# Fitting a nanobody to a helix of a YciI family protein

An arginine on a helix of the target, a YciI family protein from Steroidobacter, is held by a hydrogen bond, a salt bridge and nonpolar packing at once. Its partner is a 119-residue nanobody. All structures and effects on binding described here are a model's predictions, plausible perhaps, but never measured.

Target sequence: MHMHKIGRRVLFRLSFAGAAAFLMRPFAAHSAEQAPPKASLYLAMYRPGPAWIEGQPTASQPLREHGRYILQLHLQGKLRLAGGFPEDGGAAVFEAESDAIAQSIIAADPAVTTGLMECTLRRWNVQDWDAIARRVK

Starting nanobody: QVQLAETGGGLVQPGGARTLSCAASESNFNLVIMGWYRQAPGKPRELVAEIFIVGFKFYGDSLKGRFTISRDNAANTVNLQMNNLAPEDTALYYCNAETAVDAGLEAYWGQGTQVTVSS

Modelled complex:
């Protein structure tokens, strides 16, 4: 009998509508589905680092590779929100399965590796304000 | 396979304006990045502008301020508005689009449209 490993070249992980019919979550719905939570939410706050071009707003900084990195987080289904602050810096909210994984995600960000921005990272507990509102009716 | 069709090239006077347009042949492809590159004779191809499906825009260093990129996600089209054109903008302009594959992106290119700014 011959056993061999099957490569994980299966892709299909993608269906954006896959998982849940509820997925096109409305702009205001940030509550996590109550399936077993394998991931936490993290808030990444970016500010100018040593390589930031002084006197230039965020939109004028050389952030192309950072933008592509954030896009990859989105394609992996991990990104919830991201954007730049007009004068400098920006923020992102993303999922990760642990603090160590979240830190690794930030450490690999081209904005951080090139010193263009510095990032602080915090895990946070997002409340379901729609559910709270329903209880006070 | 995504096929890209550029339009809008041609001859223009210095100081003039022109809009390039590019349409993708497949509406069911998720083109997460669309954009424009250009190549002048004897020079390497360079980024002109690109726009992510979520609206982030990036411009080549020497082009900021004169060119504006936009896209229509439903139609899978991308436009480049070029203002205050100068002879150094003379080049073959290529539409570019990228879609997700596994852990990366796969790029597609149009055949290019010539913009010539008379000197």
């Amino acid at each position: 009998m011959h056993m061999h490993k099957i490569g994980r070249r299966v892709l299909f992980r993608l269906s954006f509508a896959g998982a849940a019919a509820f997925l096109m979550r409305p702009f205001a719905a940030h509550s996590a589905e109550q399936a077993p939570p394998k991931a936490s939410l993290y808030l990444a706050m970016y500010r100018p680092g040593p390589a930031w071009i002084e006197g230039q707003p965020t939109a004028s900084q050389p952030l192309r590779e950072h933008g592509r990195y954030i896009l990859q987080l989105h394609l992996q289904g991990k990104l919830r929100l991201a954007g730049g602050f007009p004068e400098d810096g920006g923020a992102a909210v993303f999922e990760a399965e642990s603090d160590a994984i979240a830190q690794s995600i930030i450490a690999a960000d081209p904005a951080v590796t090139t010193g263009l921005m510095e990032c602080t990272l915090r895990r946070w507990n997002v409340q379901d304000w729609d559910a709270i509102a329903r209880r006070v009716k | 396979q995504v096929q890209l069709a550029e339009t809008g090239g041609g001859l223009v006077q210095p100081g003039g304006a022109r809009t390039l347009s590019c349409a993708a042949s497949e509406s069911n492809f998720n083109l997460v990045i669309m954009g424009w590159y250009r190549q002048a004779p004897g020079k390497p191809r360079e980024l002109v502008a690109e726009i992510f499906i979520v609206g982030f825009k990036f411009y080549g260093d020497s082009l900021k301020g004169r060119f504006t990129i936009s896209r229509d996600n439903a139609a899978n089209t991308v436009n480049l508005q070029m203002n205050n054109l100068a002879p150094e903008d003379t080049a073959l302009y290529y539409c570019n689009a990228e879609t997700a594959v596994d852990a990366g992106l796969e790029a597609y290119w149009g055949q290019g449209t010539q913009v010539t700014v008379s000197s």

Numbering is sequential along each chain, with no antibody scheme applied. The arginine is the target's R64, and it meets the nanobody's Y37, L47, E50 and F58. One turn along, the target's R68 forms salt bridges with the nanobody's E50 and E98. The target's L63, G67, L71 and L75 offer nonpolar surface. All substitutions are in the nanobody, and the starting design is the first lead.

## 1. What does N30K do in CDR1?

It is predicted to be harmless, performing about as well as the current lead, which stays. Neither asparagine nor lysine touches the target steadily, so although the pose shifts, the new charge finds no lasting partner.

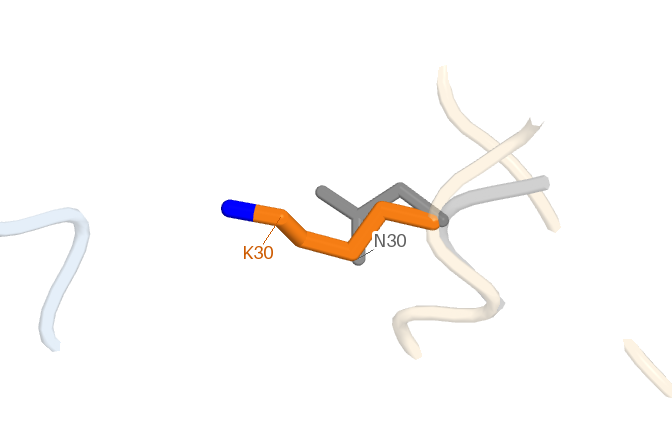
N30K is shown with the old binder laid onto the new pose, the old side chain gray and the new one orange; no target residue (blue in the close-ups) is near enough to be drawn. Here and below, any dashes link polar atoms that lie close in one sampled model; the discussion ignores those that don't recur across predictions.

## 2. How does F58Y fare in CDR2?

Predicted binding is essentially unchanged, and the substitution is not kept. Tyrosine rests against the target's L63 and R64 as phenylalanine does, suggesting that the shared ring matters more than the hydroxyl. Elsewhere, the nanobody's V32 and I33 lose their packing against the target's L71 and R68, respectively, at no evident net cost.

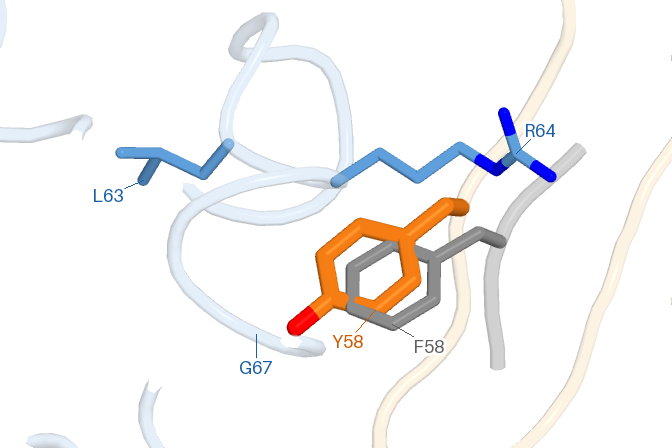
F58Y is shown with target residues L63, R64 and G67.

## 3. What happens with F52V and F56G?

This CDR2 pair greatly underperforms in silico. In the current lead, F52 covers the target's G67, R68 and L71, while F56 has no steady contact. The variant cannot be placed reliably. Glycine leaves an open patch on a helix that a ring can fill, and valine is probably too short to do so, though F56G may also contribute.

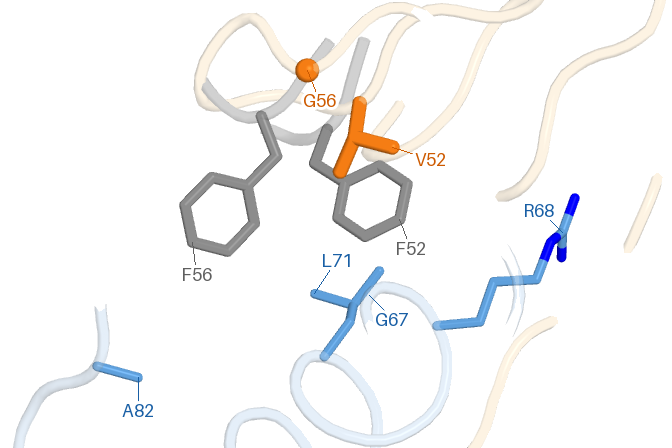
F52V and F56G are shown with target residues G67, R68, L71 and A82.

## 4. What comes of N30Y with E50Y?

Predicted binding is far weaker, and no dependable pose emerges. N30 has no lasting contact to lose, but E50 in CDR2 forms salt bridges with both R64 and R68 of the target. Replacing that charge with a bulky neutral ring is the likelier cause, though it is not tested alone.

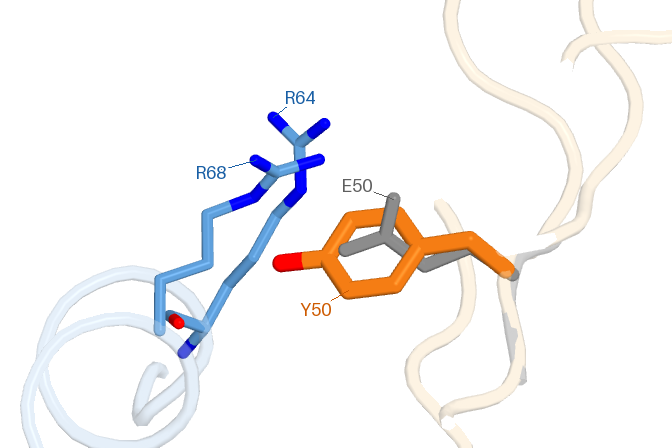
E50Y is shown with target residues R64 and R68, the variant laid onto the earlier design's pose.

## 5. How do E50S and F58L perform together?

They are predicted to be very harmful, leaving the binding mode uncertain. Serine lacks the charge that E50 offers the target's two arginines, and leucine lacks the flat face that F58 lays against the target's L63 and R64. Either loss could be responsible.

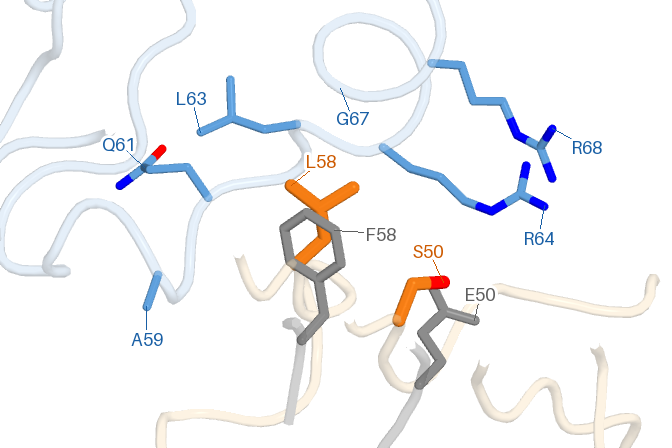
F58L and E50S are shown with target residues A59, Q61, L63, R64, G67 and R68.

## 6. What is the effect of F56T and G104K?

The variant outperforms in silico and becomes the current lead. Position 56 in CDR2 and position 104 in CDR3 have no steady target contact before or after, so the contacts do not explain the gain. Trading an aromatic ring for threonine and a flexible glycine for lysine might alter the loops' preferred shapes.

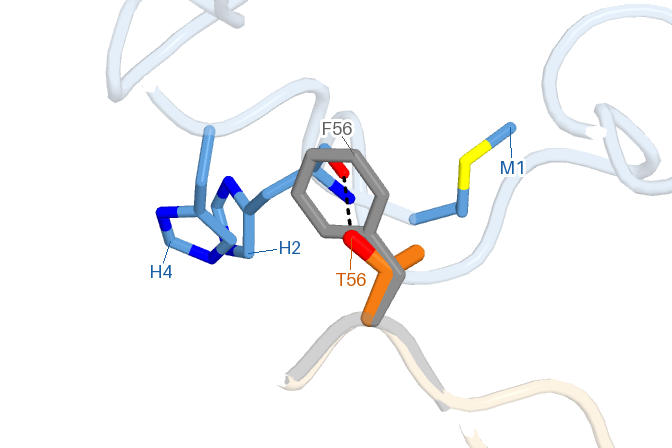
F56T is shown with target residues M1, H2 and H4, the old binder laid onto the new pose.

## 7. What about I33L and L105I?

Swapping these isomers makes predicted binding much weaker. In the current lead, I33 in CDR1 sits against the target's R68 and L71, and L105 in CDR3 against its L71 and L75. The variant has no trustworthy pose. Size and hydrophobicity are preserved, so the side chain's branch point may matter at one or both positions.

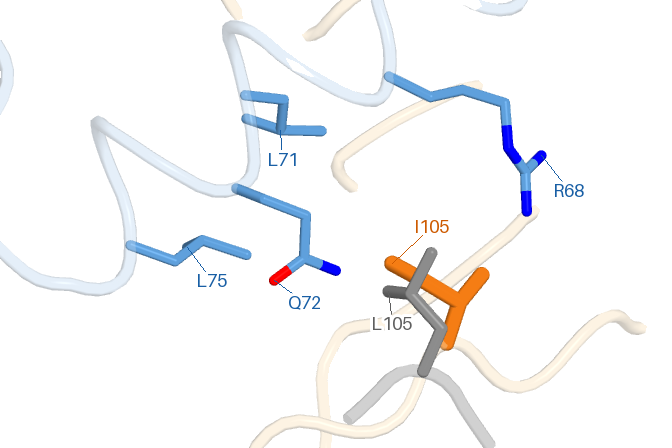
L105I is shown with target residues R68, L71, Q72 and L75.

## 8. What does F58S do on its own?

It is predicted to be severely harmful. The phenylalanine lies against the target's L63 and R64, whereas with serine the model cannot settle on a complex. Since tyrosine is tolerated here, the site probably needs a broad surface to cover the leucine and the arginine's long side chain.

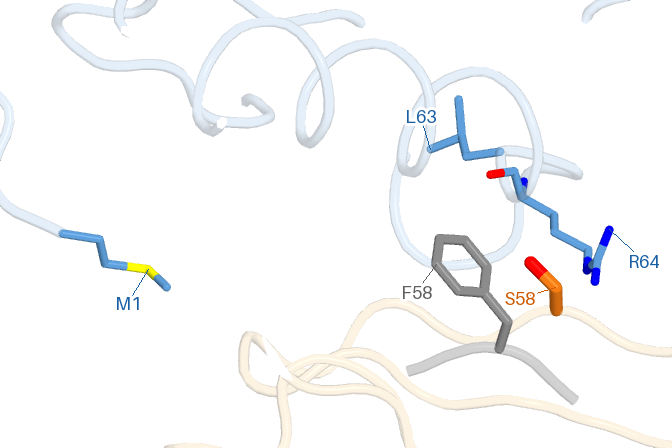
F58S is shown with target residues M1, L63 and R64.

## 9. Where do V54L and D102V take the design?

The pair underperforms in silico and is dropped. Neither position, in CDR2 and CDR3 respectively, contacts the target steadily in either design, yet the pose moves. The nanobody's A103 and L105 gain packing on the target's Q76 and Q72, respectively, while F52 loses the target's R68. That trade may be a poor one.

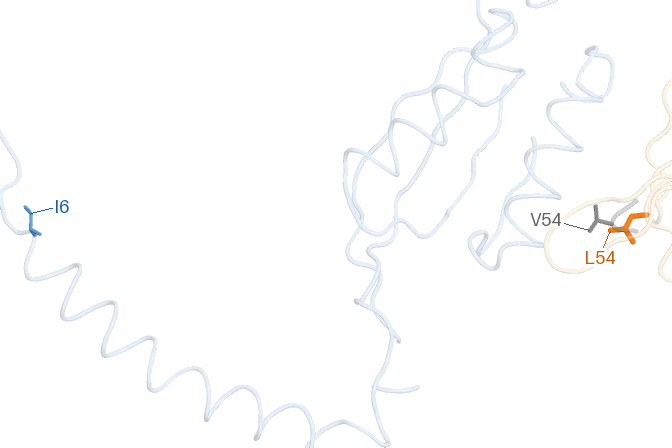
V54L is shown with target residue I6.

## 10. What follows from T56I and E98Y?

Predicted binding weakens sharply, and the nanobody's placement becomes unreliable. T56 has no steady partner, but E98 in CDR3 forms a salt bridge with the target's R68 that tyrosine cannot make. This is the natural suspect, although T56I is not ruled out.

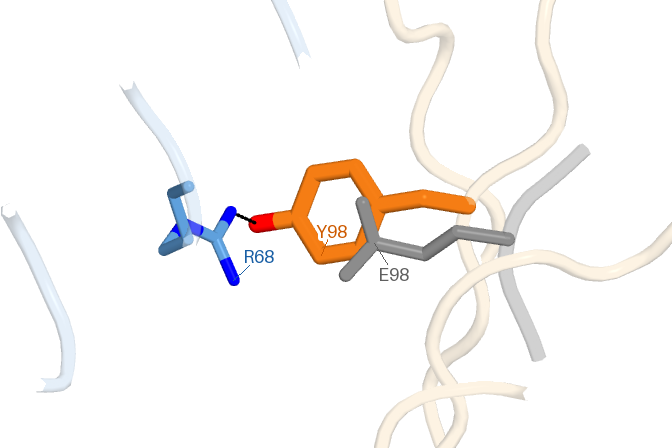
E98Y is shown with target residue R68.

## 11. And E98Y paired with I33W?

This variant also falls far short of the current lead in silico, with no credible pose. Besides removing the salt bridge to the target's R68, it puts a large ring where I33 fits against the target's R68 and L71. Two poor results sharing E98Y point toward the glutamate, but crowding by tryptophan could matter too.

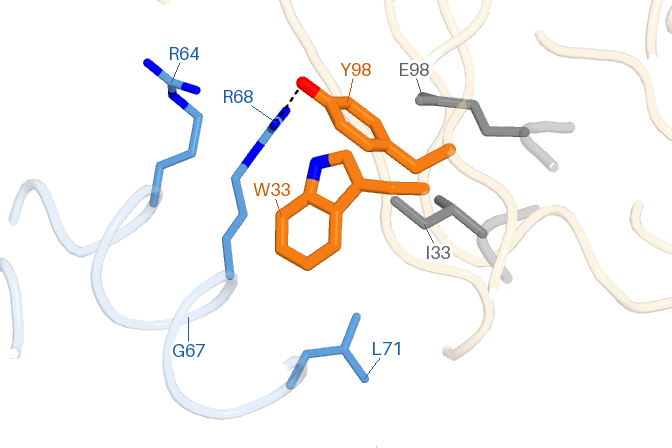
I33W and E98Y are shown with target residues R64, G67, R68 and L71.

## 12. How do F52Y and F58W work out?

Together they are predicted to be helpful, and both are carried forward. W58 keeps the packing on the target's L63 and R64 with a larger ring. Y52 only grazes the target's G67, R68 and L71, where F52 packs on the first two. The backbone of the nanobody's A103 gains a hydrogen bond to the target's Q72, while V32 and I33 lose their packing on its L71. The broader ring or the new bond could account for the gain.

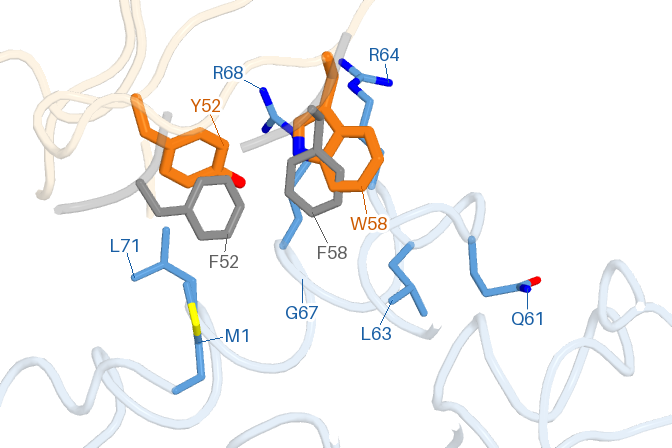
F58W and F52Y are shown with target residues M1, Q61, L63, R64, G67, R68 and L71.

## 13. What do V32A and Y52Q change?

They leave predicted binding far weaker. A32 in CDR1 brushes the target's L71 much as valine does, but Q52 loses tyrosine's light contact with the target's G67, R68 and L71. New packing of I33 on the target's R68 and of W58 on its Q61 does not compensate. As with F52V, losing the ring is a plausible cause, though V32A may share responsibility.

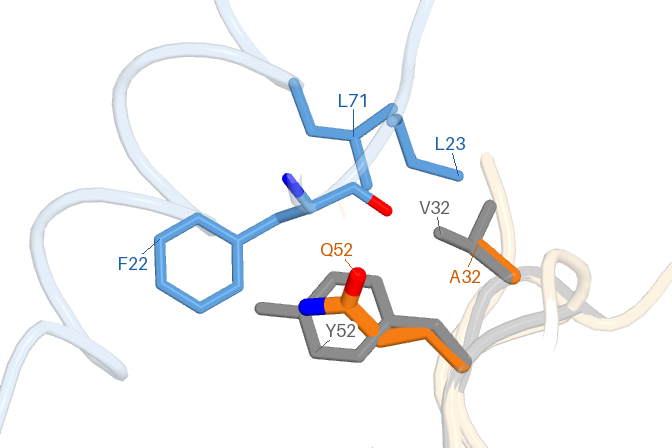
Y52Q and V32A are shown with target residues F22, L23 and L71, the old binder laid onto the new pose.

## 14. What results from Y52W and V54D?

Predicted binding is stronger, making this variant the current lead. W52 packs against the target's G67, R68 and L71, which tyrosine only skims, while position 54 stays without a steady contact. The larger ring probably fills the space over the glycine better, though the aspartate's share cannot be separated.

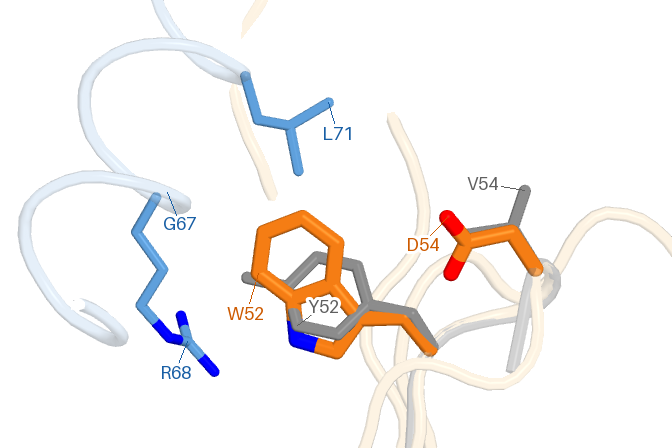
Y52W and V54D are shown with target residues G67, R68 and L71, the old binder laid onto the new pose.

## 15. How does the design respond to F29E and A103K?

The pair is predicted to be harmless but no help, and is left behind. Position 29 in CDR1 has no steady contact either way. In CDR3, A103's backbone hydrogen bond to the target's Q72 gives way to glancing contacts between K103 and the target's Q72, L75 and Q76. That bond may therefore be dispensable.

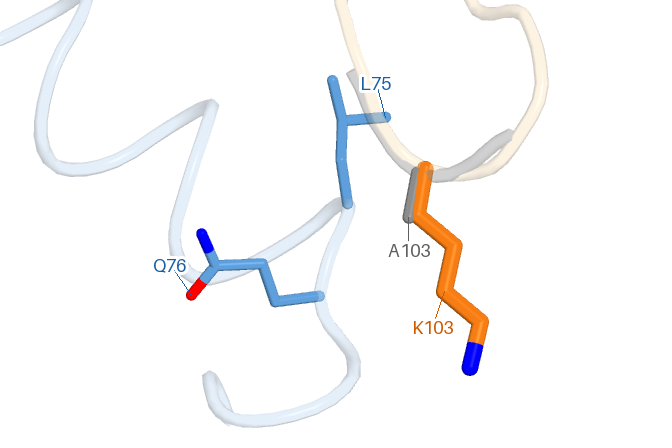
A103K is shown with target residues L75 and Q76.

## 16. What does V32I do in CDR1?

It outperforms the current lead in silico and is kept. Isoleucine, like valine, makes only faint contact with the target's L71, so the contacts offer no clear explanation. The pose shifts, and the extra carbon may act indirectly by reseating the loop.

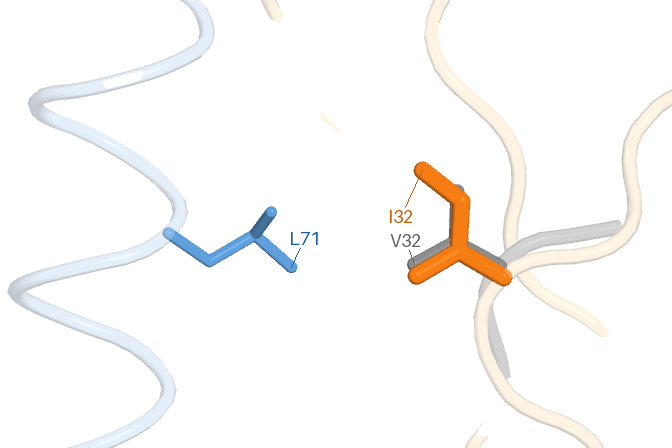
V32I is shown with target residue L71.

## What the target wants from a binder

The best design is variant 16, which carries V32I, F52W, V54D, F56T, F58W and G104K. It far outperforms the starting nanobody in silico, and its interface is predicted with confidence.

Final nanobody: QVQLAETGGGLVQPGGARTLSCAASESNFNLIIMGWYRQAPGKPRELVAEIWIDGTKWYGDSLKGRFTISRDNAANTVNLQMNNLAPEDTALYYCNAETAVDAKLEAYWGQGTQVTVSS

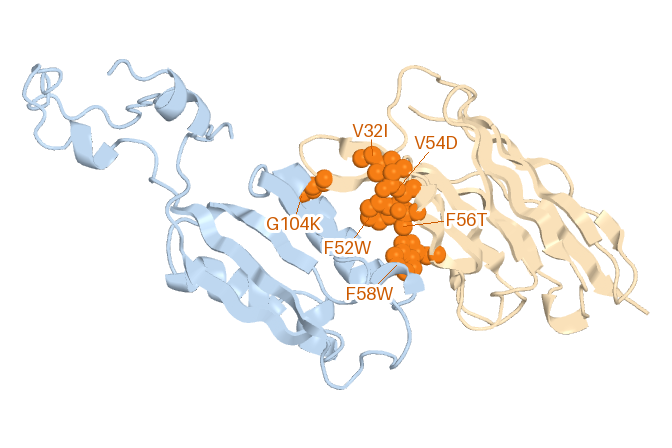
The whole final complex is shown with the target pale blue, the binder pale orange and the side chains that differ from the start as orange spheres.

The predictions favor acidic side chains facing the target's arginines: E50 for both R64 and R68, and E98 for R68. The framework's Y37 and L47, never varied, also hold the target's R64. Large aromatic rings are favored alongside, with W52 over the target's G67, R68 and L71, and W58 over its P62, L63 and R64. Farther along the helix, the nanobody's nonpolar A100 and L105 cover the target's L75, and L105 also reaches its L71. At the edge, isoleucine is preferred to valine at nanobody position 32.

The predictions argue against removing either glutamate, putting non-aromatic residues at nanobody positions 52 or 58, or reshaping I33 and L105 together. Of these warnings, only the one for position 58 is backed by a substitution made alone.